# A nanobody against a Daphnia pulex C1q domain-containing protein

Target sequence: MDLRTGKFTAPRKGVYFFSFTGLLEFPSSSSFVYLGVLLYLNGERIGRGLVDAVNTVAGQNGPLTLQSTLNLKSGDEVWVEIDAISSRVELFDDDYHYTHFTGFLLEEEIVASL

Starting nanobody (VHH), numbered sequentially rather than by an antibody scheme: QVQLVESGGGSVQPGGSLRLSCVVSGYTSSINGIGWFRQVPGKGLEWVSGILRGFGRTYYADSVKGRFTISQDNAKNTVYLQMNSLKPEDTAMYYCAAARHLSSDADEYDYWGKGTQVTVSS

Co-folded model of the target and the binder:
Amino acid sequence: MDLRTGKFTAPRKGVYFFSFTGLLEFPSSSSFVYLGVLLYLNGERIGRGLVDAVNTVAGQNGPLTLQSTLNLKSGDEVWVEIDAISSRVELFDDDYHYTHFTGFLLEEEIVASL
Amino acid sequence: QVQLVESGGGSVQPGGSLRLSCVVSGYTSSINGIGWFRQVPGKGLEWVSGILRGFGRTYYADSVKGRFTISQDNAKNTVYLQMNSLKPEDTAMYYCAAARHLSSDADEYDYWGKGTQVTVSS
Repeated sequence: MDLRTGKFTAPRKGVYFFSFTGLLEFPSSSSFVYLGVLLYLNGERIGRGLVDAVNTVAGQNGPLTLQSTLNLKSGDEVWVEIDAISSRVELFDDDYHYTHFTGFLLEEEIVASL
Repeated sequence: QVQLVESGGGSVQPGGSLRLSCVVSGYTSSINGIGWFRQVPGKGLEWVSGILRGFGRTYYADSVKGRFTISQDNAKNTVYLQMNSLKPEDTAMYYCAAARHLSSDADEYDYWGKGTQVTVSS
């Protein structure tokens, strides 16, 4: 299981939107299970996503999402990492593309000093 | 090294309250779970409660839900177990423990405190 997405590097200063989505598979458990991810900006943790469940049956699925709107400078790096995971919980990474990390510029900063 | 020190145990009448503290030193970034376990002499360890450190998510054994509350103060590196409406069957040695990944399974925990005794009796 990959622990980290690729890094998004902001090409210019502006407001960016990021979305991480994934599909989890839970094992059978008579207790609790979970998967938690962190959103990083330049190595600092700036956001969190967590899915948990109790009394799961084998093959039970759950969606994980994490979204953020960020003011970035040129060269800022953004990525997602798995930080916490129960035994035998998996994040799907298959041909159906259940797991995505997307980032895009919403609004470019325009210098107004005239 | 990671070290855990429990305190706050003692004797209390049924229906009373105690707050246990677990001071953790030597945290590494890989420690994500702090749990409380208890043991009655001659029996195995019973999982009581746990907290997922970086997410603040809490979990409880059915036998303590609604009566016990786990919490943390990260500035003090301390995890608390507030125990309300105590019953004689809550009498046990209480241990805090640390793990890379939070679990209700004691075998998943690498670091253990020495325990603090809780006694509930009239």

The site on this C1q domain-containing protein spans the target's strands around F32–L38, R48–V54 and I82–I85, plus adjoining loops. The nanobody initially met it mainly through CDR2 and CDR3. All structures and binding effects here came from computation, not measurement. Each candidate was built on and compared with the baseline, the best design so far.

## CDR2 and the target's strands

The first candidate, L52→I + Y59→F in CDR2, was predicted to bind about as tightly as the baseline. I52 kept target Y34 but lost A84, while F59 still lay against target F32 and D52 without tyrosine's hydrogen bond. Those losses seemed affordable, but the baseline stayed.

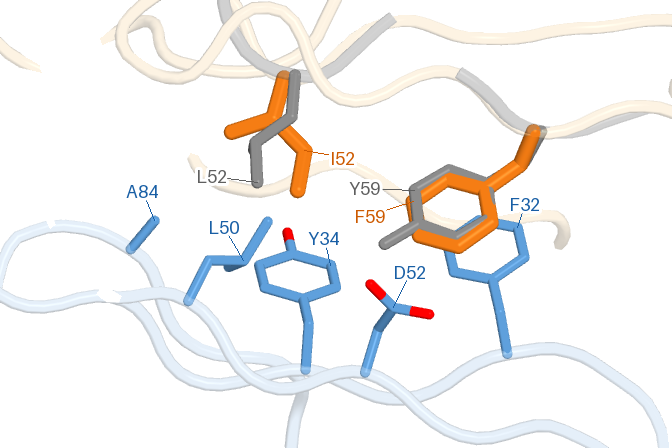
L52→I + Y59→F near target F32, Y34, D52 and A84, with old side chains gray, new ones orange and target residues blue. Here and below, any dashes link polar atoms that lie close in one sampled model; the description keeps to bonds found in a majority of the models.

For G54→Y + F55→G, also in CDR2, predicted binding fell sharply, and no reliable pose emerged. F55 had covered a largely hydrophobic patch including target G36, V37, L38 and L50. Glycine cannot fill that space, and a ring moved one position earlier apparently could not compensate.

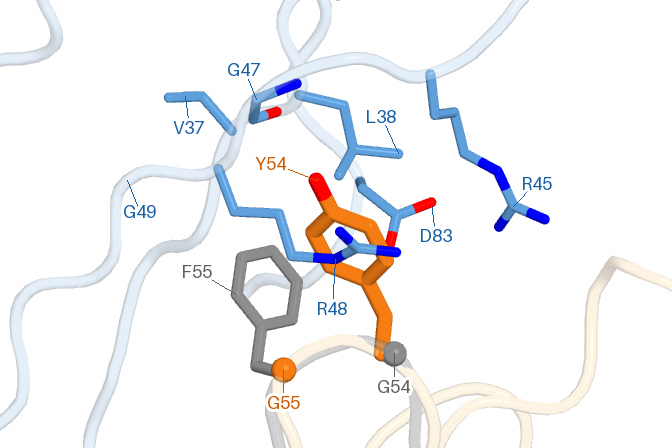
G54→Y + F55→G, overlaid on the baseline's pose near target V37, L38 and R48.

Grafting F55→Y + L102→Y onto the baseline greatly loosened its modelled grip. The placement became uncertain. In CDR3, L102 had nestled against target F32 and Y34, where tyrosine might have been too bulky, though this pair alone could not assign blame.

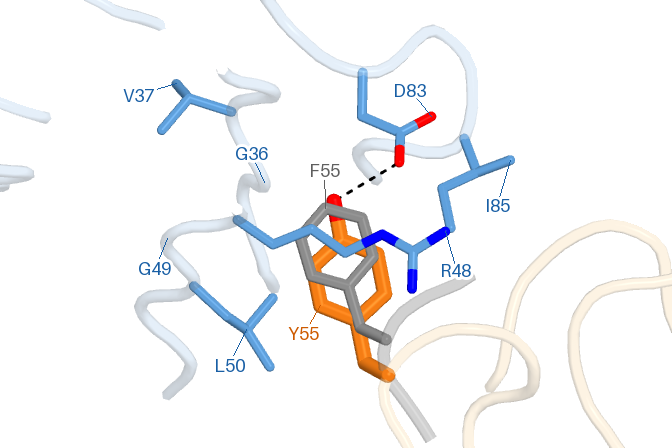
F55→Y beside target G36, V37, R48, L50 and D83.

With G54→S + Y109→F, the nanobody was predicted to outbind the baseline and replaced it. S54 kept the backbone hydrogen bond to target R48 and added a bond to target D83, which binder N32 also engaged. F109, in CDR3, made no persistent contact, so serine's hydroxyl was the more visible explanation, though not an isolated one.

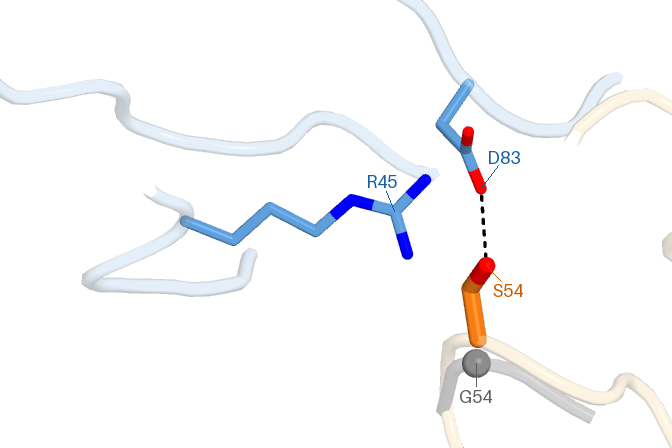
G54→S near target R45 and D83.

Predicted engagement waned with S54→G + L102→F. Binder positions 54 and 32 lost those bonds to target D83, and F102 rested on target F32 without leucine's packing against Y34. Either loss could have mattered.

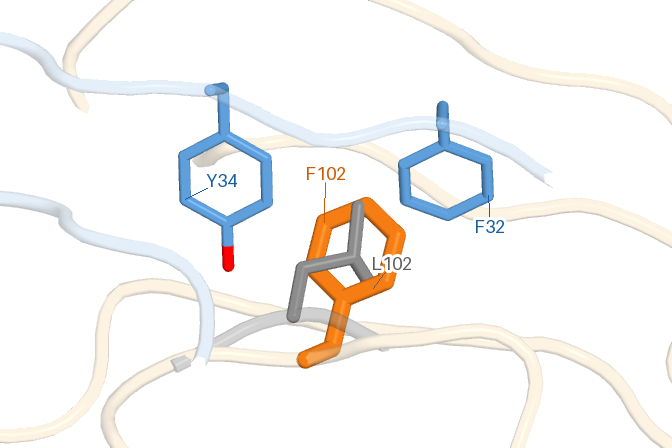
L102→F beside target F32 and Y34.

The F55→Y + A106→G candidate was expected to bind more tightly and became the baseline. The pose shifted: Y55 stayed on target G36, R48 and L50 and bonded to the V37 backbone, while CDR3's previously unengaged position 106 made a backbone bond to target S87. Binder S54 and N32 gave up their D83 bonds. Tyrosine could evidently fit at 55, casting suspicion on L102→Y in the earlier pairing.

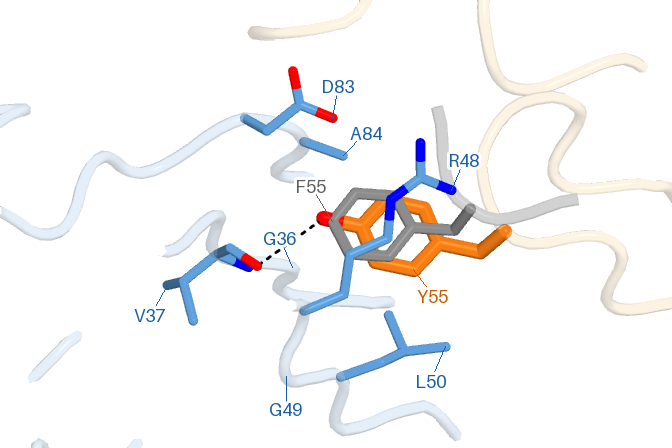
F55→Y among target G36, V37, R48, L50 and D83.

For S54→Y + Y59→H, computed binding diminished. Y54 only grazed target R48, losing the backbone bond, and the smaller H59 kept its hydrogen bond to target D52 but no longer packed against it. Position 54 may have lacked room for a ring.

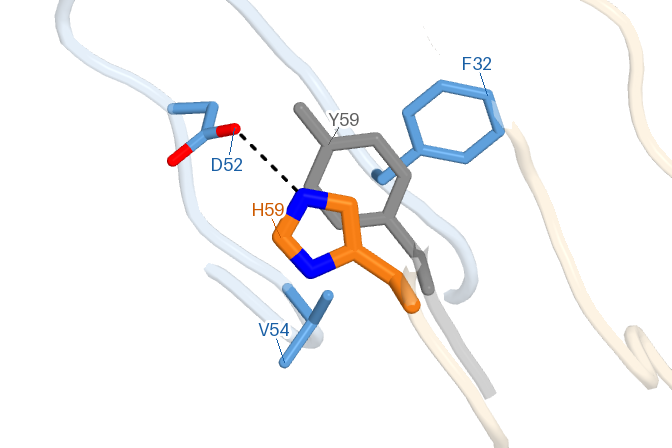
Y59→H near target F32, D52 and V54.

## CDR3, CDR1 and the target's loops

Introducing D105→L + D107→R into CDR3 loosened the predicted grip. Both aspartates had only skimmed the target's S87–R88 loop, and neither replacement held a contact. Swapping negative charge for positive near target R88 may have been unfavorable.

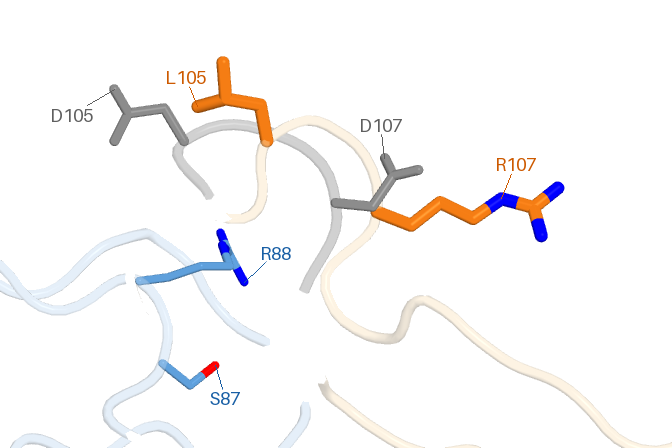
D105→L + D107→R near target S87 and R88.

With I34→Y + G35→L in CDR1, the nanobody was predicted to underperform the baseline. Both original residues had brushed target F32. L35 now packed against it and Y34 made no lasting contact, but the pose moved and binder H101 lost its bonds to the backbone of target D83 and I85. The added bulk plausibly displaced CDR3.

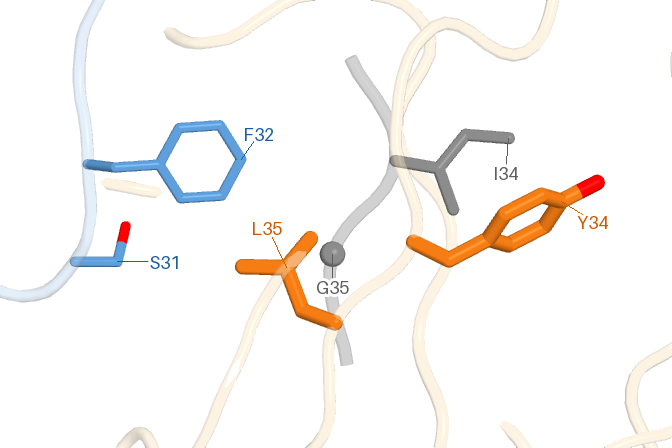
I34→Y + G35→L near target S31 and F32.

Modelled engagement dropped steeply with G50→D + S103→R, leaving no dependable pose. CDR2's G50 had sat near target F32, while CDR3's S103 lay against target S86 and S87, its backbone paired with I85. Large, charged replacements probably suited one or both spaces poorly.

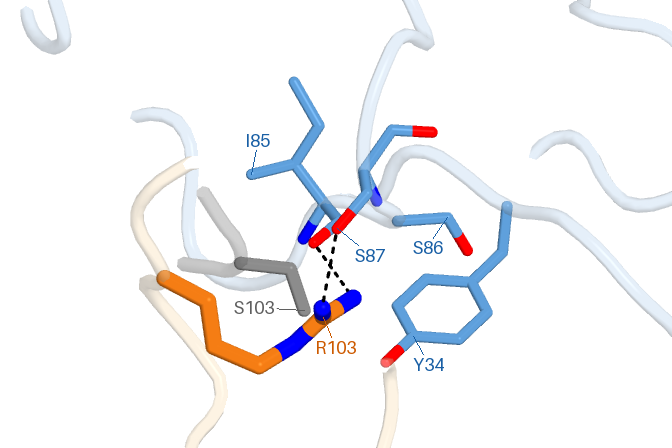
S103→R near target Y34, I85, S86 and S87.

The CDR3 candidate H101→K + S104→D was expected to bind about as tightly as the baseline, which was retained. K101 lost histidine's bond to target D83 but stayed paired with I85; D104 kept the bond to target S87 and added backbone pairing with R88. Backbone bonds can survive very different side chains, which may explain the tolerance.

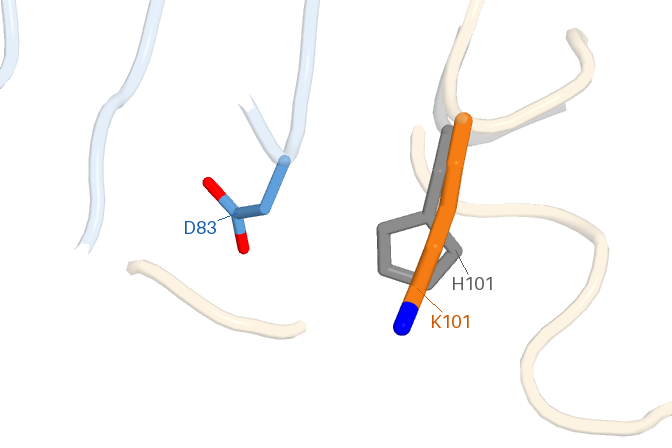
H101→K beside target D83.

For S54→G + S104→Y, predicted binding was roughly preserved, and the baseline again stood. G54 kept its backbone bond to target R48, while Y104 lost the bond to target S87 and merely brushed that loop. Neither serine seemed essential in this pose.

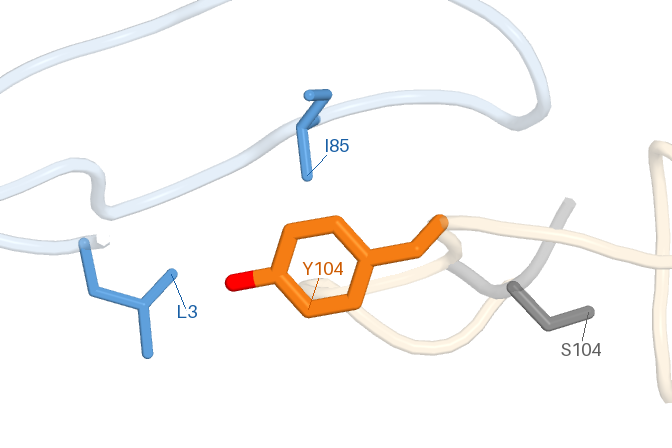
S104→Y near target L3 and I85.

## Around target L50, D52 and D83

Placing R57→V + Y59→W in CDR2 weakened the modelled grip. V57 still touched target L50 but could not form arginine's salt bridge with D52. W59 kept the D52 hydrogen bond and reached target Y34, yet binder H101 lost its bonds. Lost charge pairing and extra bulk were both plausible causes.

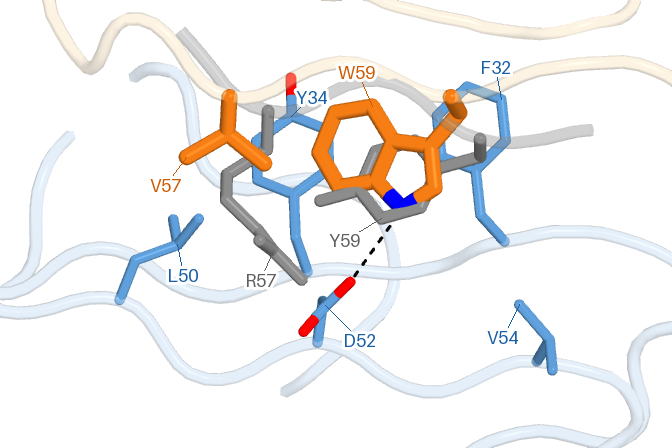
R57→V + Y59→W near target F32, Y34, L50 and D52.

With Y59→I + E108→G, the nanobody was predicted to fall short of the baseline. The pose shifted, and I59 retained only target F32. In CDR3, glycine erased E108's hydrogen bonds to target S29 and S31 and its salt bridge with R88, so two separate anchors probably suffered.

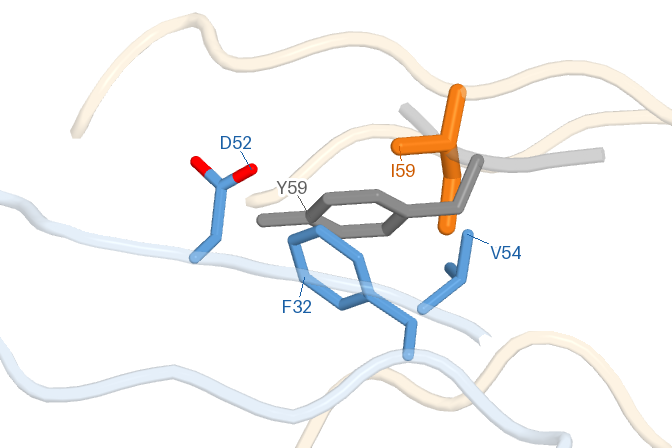
Y59→I near target F32, D52 and V54.

Computed engagement fell drastically with Y55→N + L102→M, and no convincing pose remained. Small, polar asparagine likely could not replace the ring over target G36, R48 and L50. Flexible methionine may also have fitted poorly where L102 had by then settled, against target L3, I82, A84 and I85.

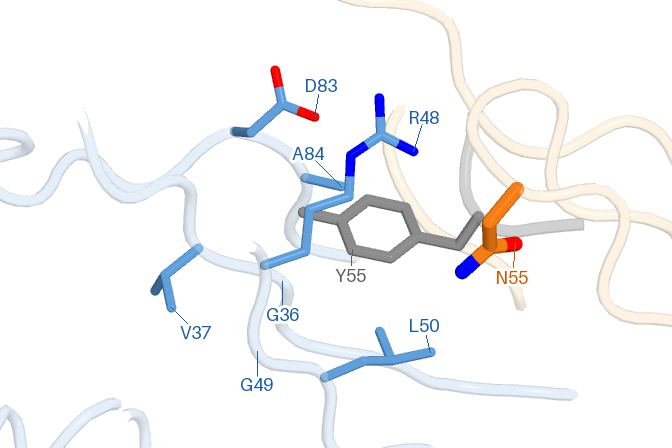
Y55→N, overlaid on the baseline's pose near target G36, R48 and L50.

The N32→I + S103→G candidate was expected to bind more tightly and became the baseline. In CDR1, asparagine had hardly reached target D83 and A84, whereas isoleucine packed against target Y34 and A84, a natural hydrophobic match. G103 lost serine's packing but stayed paired with target I85, and binder S104 gained backbone pairing with target R88. Better packing and a more pliable CDR3 may both have contributed.

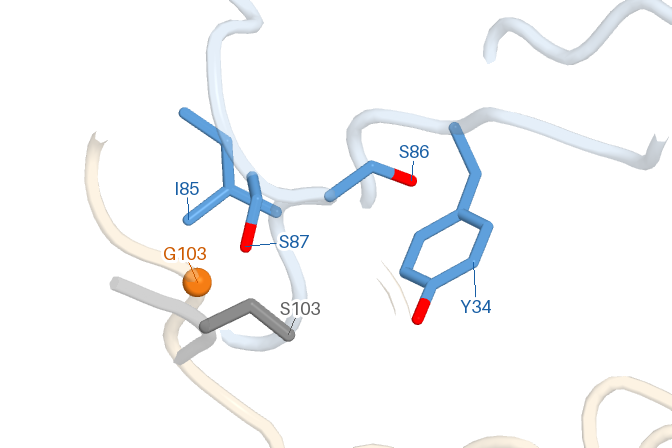
S103→G near target Y34, I85, S86 and S87.

For Y59→D + S104→I, predicted binding diminished severely. D59 kept only target V54, abandoning F32 and D52, and I104 lost the backbone bonds to target S87 and R88. Since 104 had tolerated other residues, the likelier cause was trading a ring for a negative charge beside target D52.

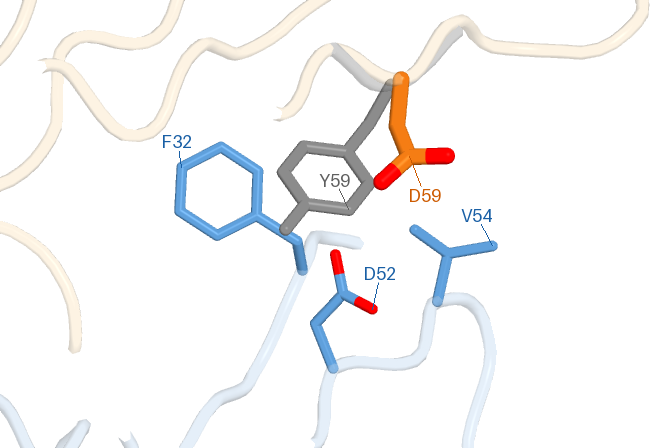
Y59→D near target F32, D52 and V54.

Grafting Y55→V + L102→M onto the baseline greatly loosened its predicted grip. V55 touched only target R48, losing G36, L50 and D83, while M102 moved from target L3 and I85 to I82 and D83. Valine seemed too short to cover the patch, though methionine's share could not be separated.

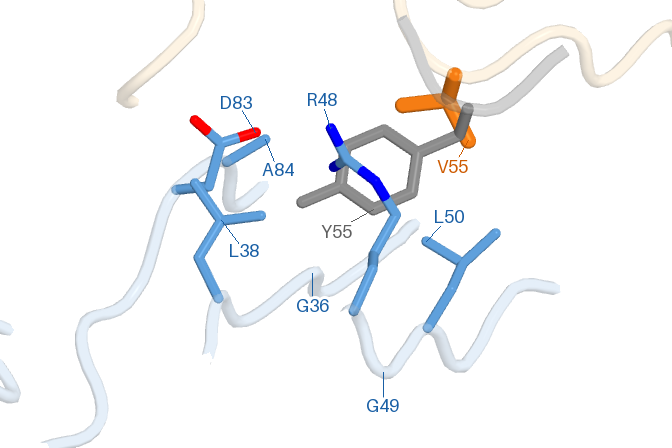
Y55→V near target G36, R48, L50 and D83.

## The whole interface

The best design carried N32→I + G54→S + F55→Y + S103→G + A106→G + Y109→F. It was predicted to bind far better than the starting nanobody, with a confidently modelled interface.

Final sequence: QVQLVESGGGSVQPGGSLRLSCVVSGYTSSIIGIGWFRQVPGKGLEWVSGILRSYGRTYYADSVKGRFTISQDNAKNTVYLQMNSLKPEDTAMYYCAAARHLGSDGDEFDYWGKGTQVTVSS

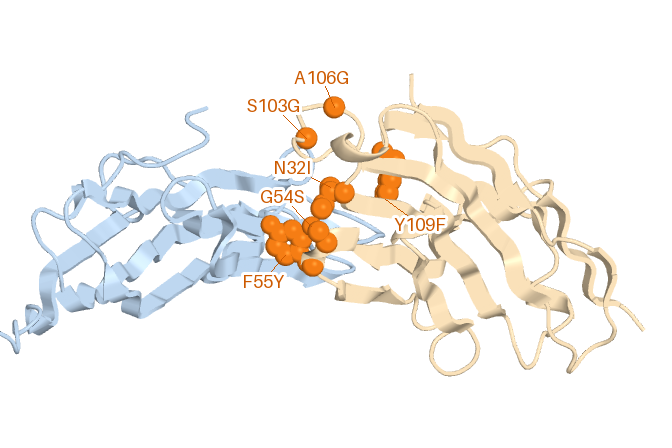
The final complex, with the target pale blue, the nanobody pale orange and side chains that differ from the start as orange spheres.

The predictions favor an aromatic residue at binder position 55, over target G36, R48 and L50, and tyrosine or perhaps phenylalanine at 59, against target F32 and D52. They favor hydrophobic I32 against target Y34 and A84, and leucine at 102 against target L3 and I85. Binder R57 and E108 supply complementary charges for target D52 and R88. Small residues suit 54, 103 and 106, where the backbone does the bonding, while 101 and 104 appear more permissive.

Because mutations came in pairs, these individual preferences remain inferences. The predictions argue against shrinking position 55, placing an acid at 59, replacing L102, removing the salt bridges, or crowding binder positions 34, 35, 50, 54 and 103.